# Side-chain swaps in a minibinder against archaeal ribosomal protein S17

The site on archaeal 30S ribosomal protein S17 posed a mixed chemical problem: its strands and loops placed greasy and aromatic side chains among lysines, arginines, serines and exposed backbone groups. A 79-residue helical minibinder had to accommodate them all.

Target sequence: MECEDPKCPIHGSVKTHGSSIEAVVVSDKAAKTVIVERPYTTFLKKYERSLRKSSRIPAYNPQCIGAKAGDTVIVEGCRRLSKTKSFVVTKIVKKSGA

Starting binder: PPPPSLEDLFVMTDEAKSRREVRRITRLAMRYIRRNMGDSPESEMLINNLENLLESDDSVEDQKDTLIFILMMIEQAQQ

Predicted complex (target, then binder):
């Protein structure tokens, strides 16, 4: 893979903090940006209840990775890449659409 | 009373309805990191992401989504 993107976490100089999280791409309509979603469950100990929710955030999608809607990806936090992006896709772990 | 747990922060974020509430929880998350995680590049970046969130003019709902992602990353880092 060849990539000249200075914002690429693989080939560029963008540092990530080593914590990563798995998420699903729900939108890939913008250039170099995907919207990712991750479900979470929170348990309310006082009430013995689970809360099922999900969260969506924008993440930088390097061209060399090229994640698409439906893909399962690894997202890492990084320094602020733009006004709205502090997260970057670093890997596709499962491609959608066989 | 004891400081909020990470689970408490998730619930508080879900229940928050105003920018003021989200910002308070964001500051509590920073204090959580400082108490429970070492001084490392990882903890510094997580705190920096929370500081950027405090400076954000995103909608309350977008801020809550971002805070939840950061809380998930904190959770992952402690495993």
């Amino acid at each position: 893979m060849e990539c000249e993107d200075p914002k690429c976490p693989i080939h560029g100089s963008v540092k990530t903090h080593g914590s990563s999280i798995e998420a699903v791409v729900v939108s890939d309509k913008a250039a170099k940006t995907v919207i990712v979603e991750r479900p979470y469950t929170t348990f309310l100990k006082k009430y013995e209840r689970s809360l099922r929710k999900s969260s969506r955030i924008p993440a930088y999608n390097p061209q060399c990775i090229g994640a698409k809607a439906g893909d399962t990806v690894i997202v890492e936090g990084c320094r602020r890449l733009s006004k709205t992006k502090s997260f970057v896709v670093t890997k596709i772990v499962k491609k959608s659409g066989a | 009373p004891p400081p909020p747990s990470l689970e408490d922060l998730f619930v508080m974020t879900d229940e928050a309805k105003s920018r003021r509430e989200v910002r308070r929880i964001t500051r509590l998350a920073m204090r959580y990191i400082r108490r429970n995680m070492g001084d490392s590049p990882e903890s510094e970046m997580l705190i920096n992401n929370l500081e950027n969130l405090l400076e954000s003019d995103d909608s309350v709902e977008d801020q809550k989504d971002t805070l939840i992602f950061i809380l998930m990353m904190i959770e992952q880092a402690q495993q």

All structures and binding effects were computed with a model rather than measured. Each round altered the baseline, the best design up to that point. Swapped residues belong to the binder, and the partners they touched belong to the target.

## Round 1: F10R and F69R

Phe10 in helix 1 rested against target Tyr40, while Phe69 in helix 4 covered Ile21, Ala23, Val36, Arg38, Ser55 and Ile57. Per the model, binding fell sharply after these swaps. No reliable pose emerged, perhaps because both put positive charge on an already basic surface.

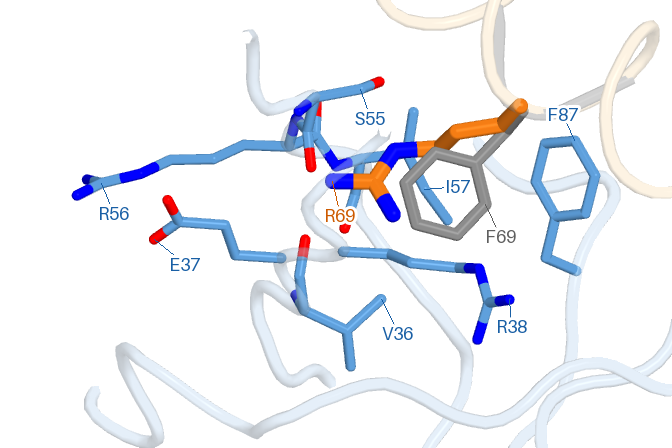
F69R overlaid on the earlier design's pose near Val36, Arg38 and Ile57, with the old side chain gray, the new one orange and target residues blue. In every panel, a dashed line is a polar contact in that particular model; the text follows the consensus of the predictions, so the two can differ.

## Round 2: D14N, E42R and D65H

Asp14 hydrogen-bonded to target Tyr40 and touched Lys53, Glu42 in helix 3 touched Ser19, and the Asp65 backbone in helix 4 bonded to Ser55. The variant was predicted to be a better binder and became the baseline. Asn14 bonded to both Tyr40 and Lys53, Arg42 stayed on Ser19, and His65 added a bond to Ser55. The extra hydrogen bonds may have helped, though no swap was isolated.

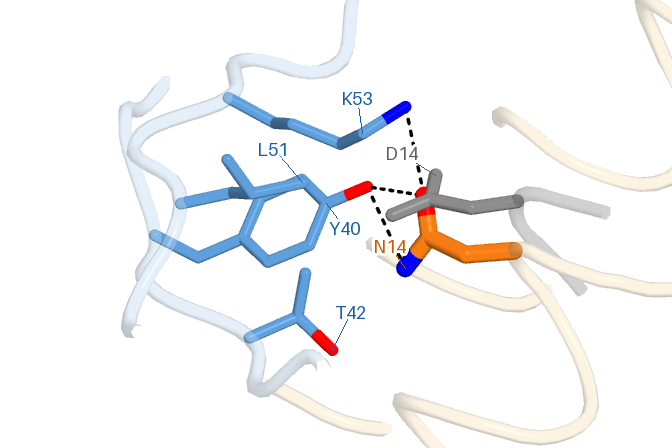
D14N beside target Tyr40 and Lys53.

## Round 3: Q78L

Gln78 in helix 4 had no lasting contact with the target. Introducing leucine kept the predicted affinity about level, and the baseline stood. Leu78 also stayed clear of the target, which probably explained the indifference.

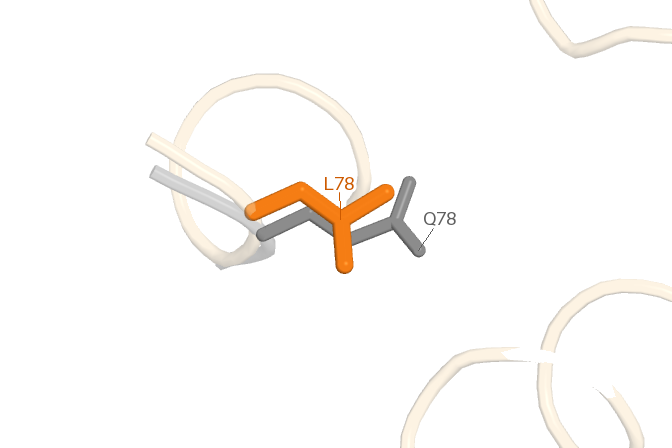
Q78L, with no target residue near enough to draw.

## Round 4: R42P, I68F and F69L

Arg42 touched target Ser19, Ile68 lay against Tyr40 and Ser55, and Phe69 covered the patch around Ile21, Val36 and Ile57. Modelled binding was severely impaired. Pro42 only grazed His17 and Gly18, Phe68 shifted to Lys53, and Leu69 reached Ile21, Ile57 and Phe87 but not Val36. Binder Asn14 and His65 also lost hydrogen bonds, suggesting a disturbed fit overall.

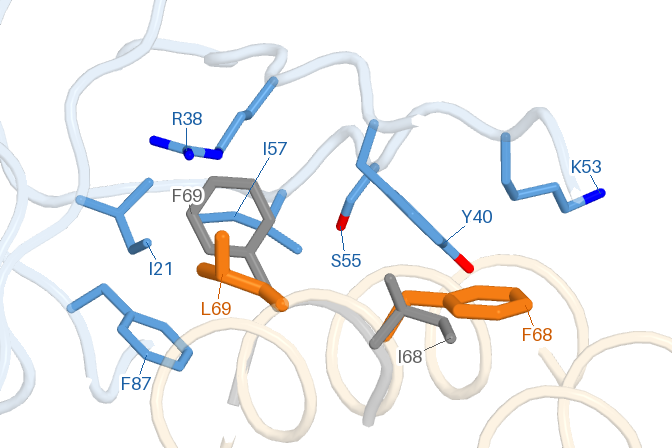
F69L and I68F among target Ile21, Tyr40, Lys53, Ile57 and Phe87.

## Round 5: R42N, N49P and F69Y

Arg42 sat on target Ser19, Asn49 in helix 3 bonded to the Cys78 backbone, and Phe69 occupied its hydrophobic patch. Predicted affinity decreased steeply. The model could not place the binder with confidence. Proline may have distorted helix 3, or the tyrosine hydroxyl may have suited the greasy patch poorly.

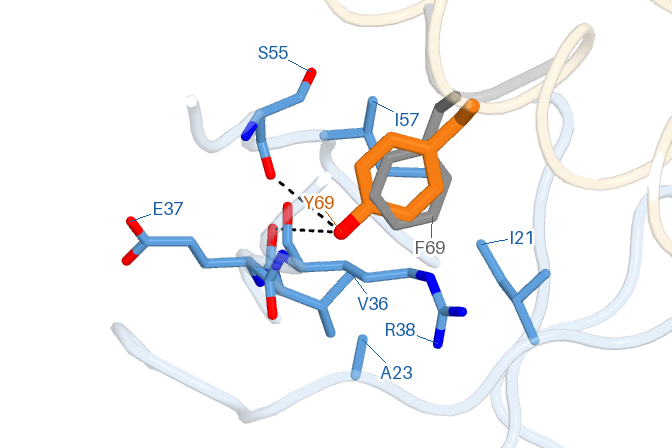
F69Y near target Ile21, Ala23, Val36 and Ile57.

## Round 6: E7M and N14D

Glu7 in helix 1 merely brushed target Phe43, and Asn14 bonded to Tyr40 and Lys53. Per the model, binding moved neither up nor down appreciably, so the baseline stayed. Met7 only grazed Thr41. Asp14 kept the Tyr40 bond and formed a salt bridge with Lys53, so either a short amide or a short acid seemed to serve.

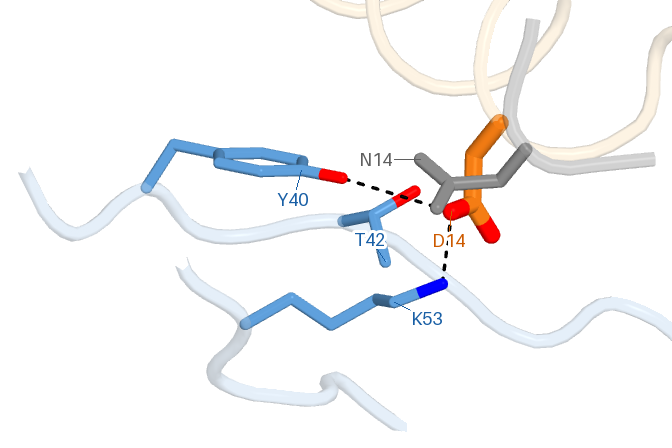
N14D beside target Tyr40, Thr42 and Lys53.

## Round 7: M72Q and Q76V

In helix 4, Met72 lay against target Ile21, Arg38 and Tyr40, while Gln76 skimmed Ser20 and Arg38. The pair was predicted to bind better and was carried forward. Gln72 stayed against Arg38 and Tyr40 and bonded to Ser55 and the Pro39 backbone, while Val76 settled on Ile21. Binder His65 traded its Ser55 bonds for one to the Arg56 backbone. The swaps plausibly complemented each other, with an amide serving the polar groups and valine covering the greasy one.

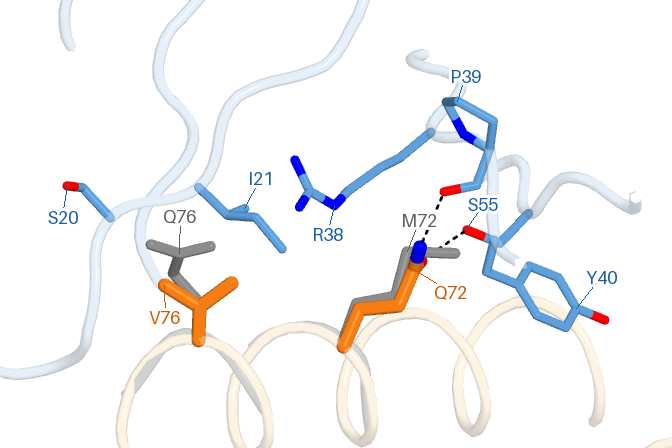
M72Q and Q76V near target Ile21, Arg38, Pro39, Tyr40 and Ser55.

## Round 8: F69R

Phe69 now touched target Ile21, Ala23, Val36, Ser55, Ile57, Val75 and Phe87. Introducing arginine alone greatly lowered the predicted affinity. No dependable pose remained, probably because a charged group could not replace a ring on this largely nonpolar patch. This swap could have accounted for round 1 by itself.

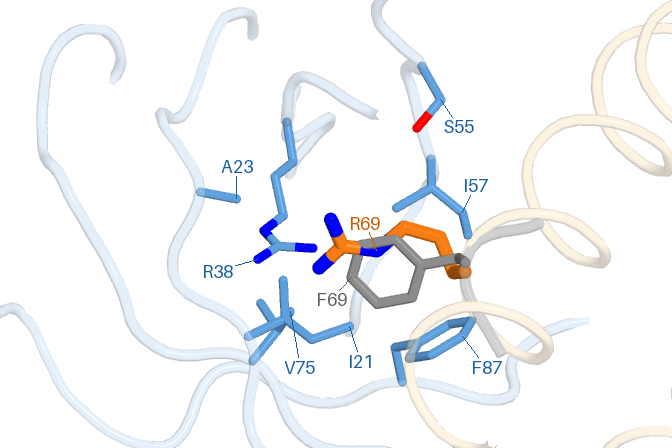
F69R among target Ile21, Ala23, Ile57, Val75 and Phe87.

## Round 9: Q72A

Gln72 packed against target Arg38 and Tyr40 and bonded to Ser55 and the Pro39 backbone. Computed binding under alanine was heavily impaired, and the pose became uncertain. Since methionine had also supported a complex, the loss probably reflected missing bulk as well as missing hydrogen bonds.

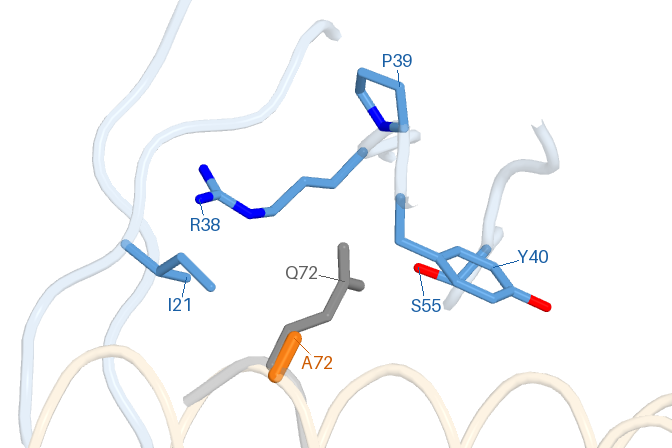
Q72A overlaid on the earlier design's pose, near target Arg38, Pro39, Tyr40 and Ser55.

## Round 10: I68E

Ile68 in helix 4 rested on target Tyr40 and Ser55. With glutamate, predicted affinity decreased by a wide margin. Glu68 bonded to Tyr40 and formed a salt bridge with Lys53, but binder Asn14 lost its hold on Tyr40. The acid may have competed with Asn14 while paying a price for partial burial.

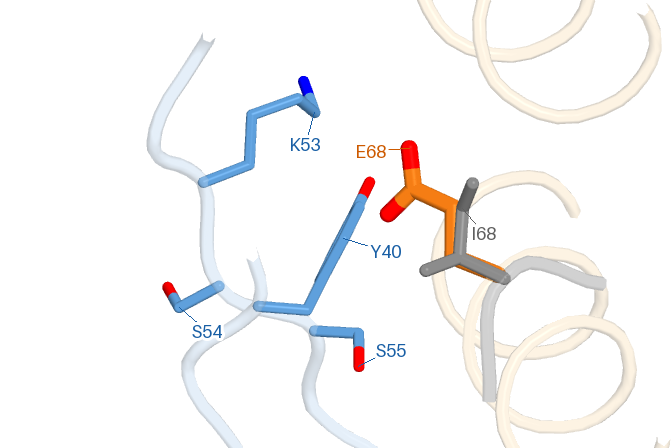
I68E beside target Tyr40, Lys53 and Ser55.

## Round 11: R42E and M73L

Arg42 touched target Gly18, and Met73 in helix 4 lay across Ile21, Glu76 and Phe87. Per the model, binding moved downward. Glu42 bonded to Ser19, while Leu73 kept Ile21 and Phe87 but left Glu76 for His17, Ser19 and Ser20. Branched leucine may have fitted less well than methionine, though either swap could have been responsible.

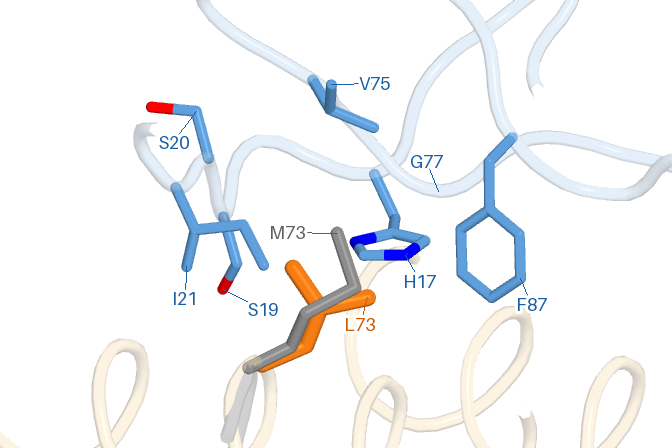
M73L near target His17, Ser19, Ile21 and Phe87.

## Round 12: N14Q, R42K and D58Y

Asn14 bonded to target Tyr40 and Lys53, Arg42 touched Gly18, and Asp58, in a loop, grazed Thr84. This was predicted to be a much worse binder. Gln14 gave up both bonds for one to Thr42, Lys42 touched Ser19, and Tyr58 bonded to the Thr84 backbone. Binder Phe69 also lost Phe87. The longer residue at 14 may have overshot its partners, but its share was unresolved.

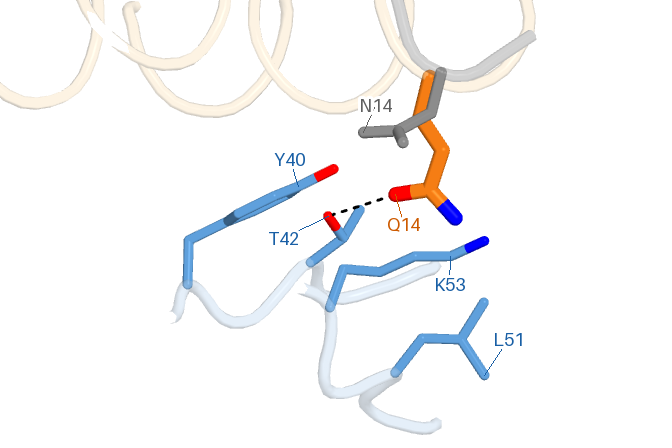
N14Q near target Tyr40, Thr42 and Lys53.

## Round 13: M45R

Met45 in helix 3 lay along target Gly77, Cys78 and Arg79. Introducing arginine left the predicted affinity roughly unchanged, and the swap was not kept. Arg45 touched Gly18, Gly77 and Cys78, its long stem presumably standing in for methionine.

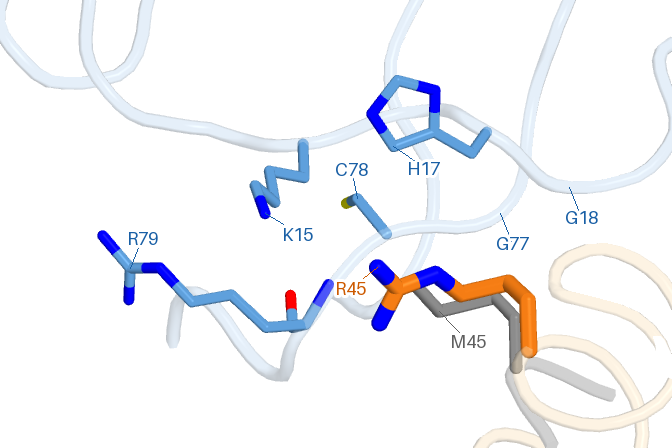
M45R near target Gly18, Gly77, Cys78 and Arg79.

## Round 14: P41T, D58H and T66I

Pro41 in helix 3 touched target His17, Asp58 brushed Thr84, and Thr66 in helix 4 met Phe87. Modelled binding was impaired. Thr41 kept His17, His58 leaned on Thr84, and Ile66 reached Ile57 as well as Phe87. Binder Phe69 lost Phe87 and His65 lost Ser55, as in round 12, which also replaced Asp58; the cause remained unclear.

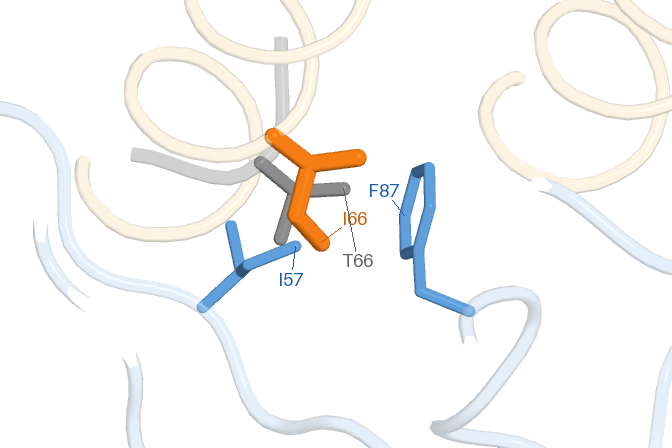
T66I beside target Ile57 and Phe87.

## Round 15: M73Q

Met73 spanned target Ile21, Glu76 and Phe87. Following the swap, predicted affinity decreased. Gln73 kept Ile21 and Phe87 and bonded to the Ser19 backbone, but binder Asn49 lost its bond to Cys78. Like Leu73, it left Glu76 for Ser19, suggesting that methionine's shape mattered along with its greasiness.

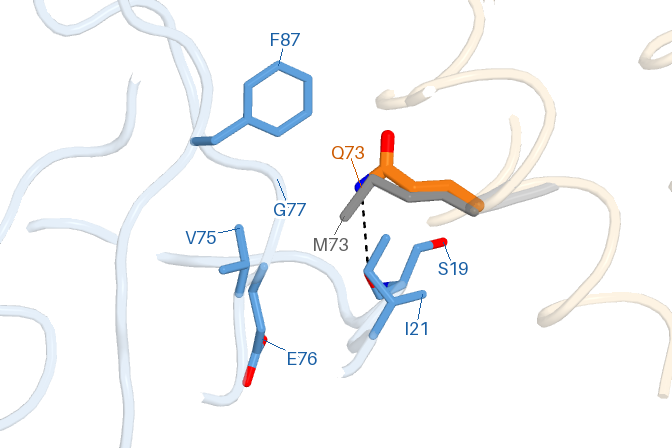
M73Q near target Ser19, Ile21, Glu76 and Phe87.

## Round 16: P1G

Pro1, at the binder's N-terminus, made no persistent target contact. Per the model, binding moved upward with glycine, and the variant became the baseline. Gly1 made no lasting contact either. Elsewhere, binder Leu46 met target Ser19 and Gln72 bonded to the Arg38 backbone, but the contacts did not explain how so remote a swap helped.

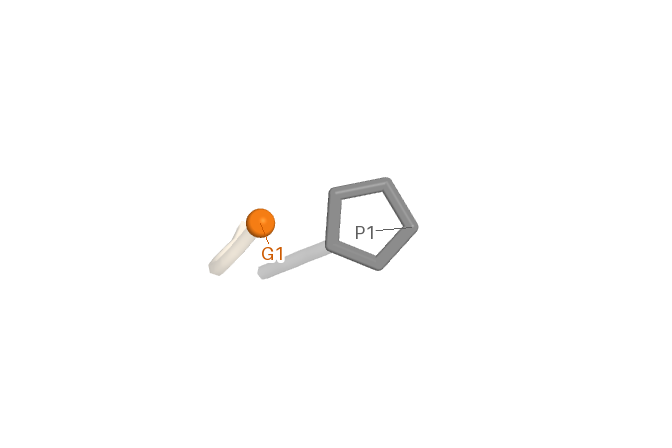
P1G, with no target residue in drawing range.

## The resulting design

The best design came from round 16 and carried P1G, D14N, E42R, D65H, M72Q and Q76V. It was predicted to bind far better than the start, with a confidently modelled interface.

Final binder: GPPPSLEDLFVMTNEAKSRREVRRITRLAMRYIRRNMGDSPRSEMLINNLENLLESDDSVEDQKHTLIFILQMIEVAQQ

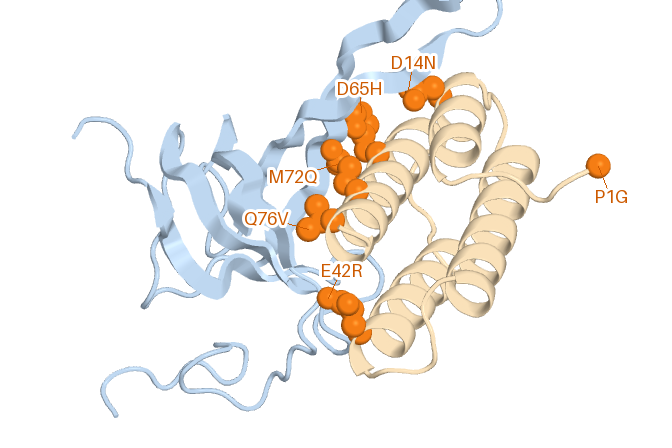
The final complex, with the target pale blue, the binder pale orange and side chains that differ from the start as orange spheres.

## What this target wants

The predictions favored an interface centered on binder helix 4. Phe69 covered the target's hydrophobic patch around Ile21, Val36, Ile57 and Phe87, supported by nonpolar Ile68 on Tyr40 and flexible Met73 on Ile21 and Phe87. Position 72 needed reach toward Arg38 and Tyr40, and the best design paired a hydrogen-bonding glutamine there with Val76.

Around this core, the model favored a short asparagine or aspartate at binder position 14, facing target Tyr40 and Lys53. Binder His65 and Asn49 bonded to the target backbone, and position 45 accepted methionine or arginine.

The predictions argued against arginine at 69, glutamate at 68, alanine at 72 and glutamine at 73. Leucine or tyrosine at 69 and prolines introduced into helix 3 were also suspect, though seen only alongside other swaps. A new hydrogen bond or salt bridge did not by itself make up for replacing a well-placed nonpolar side chain.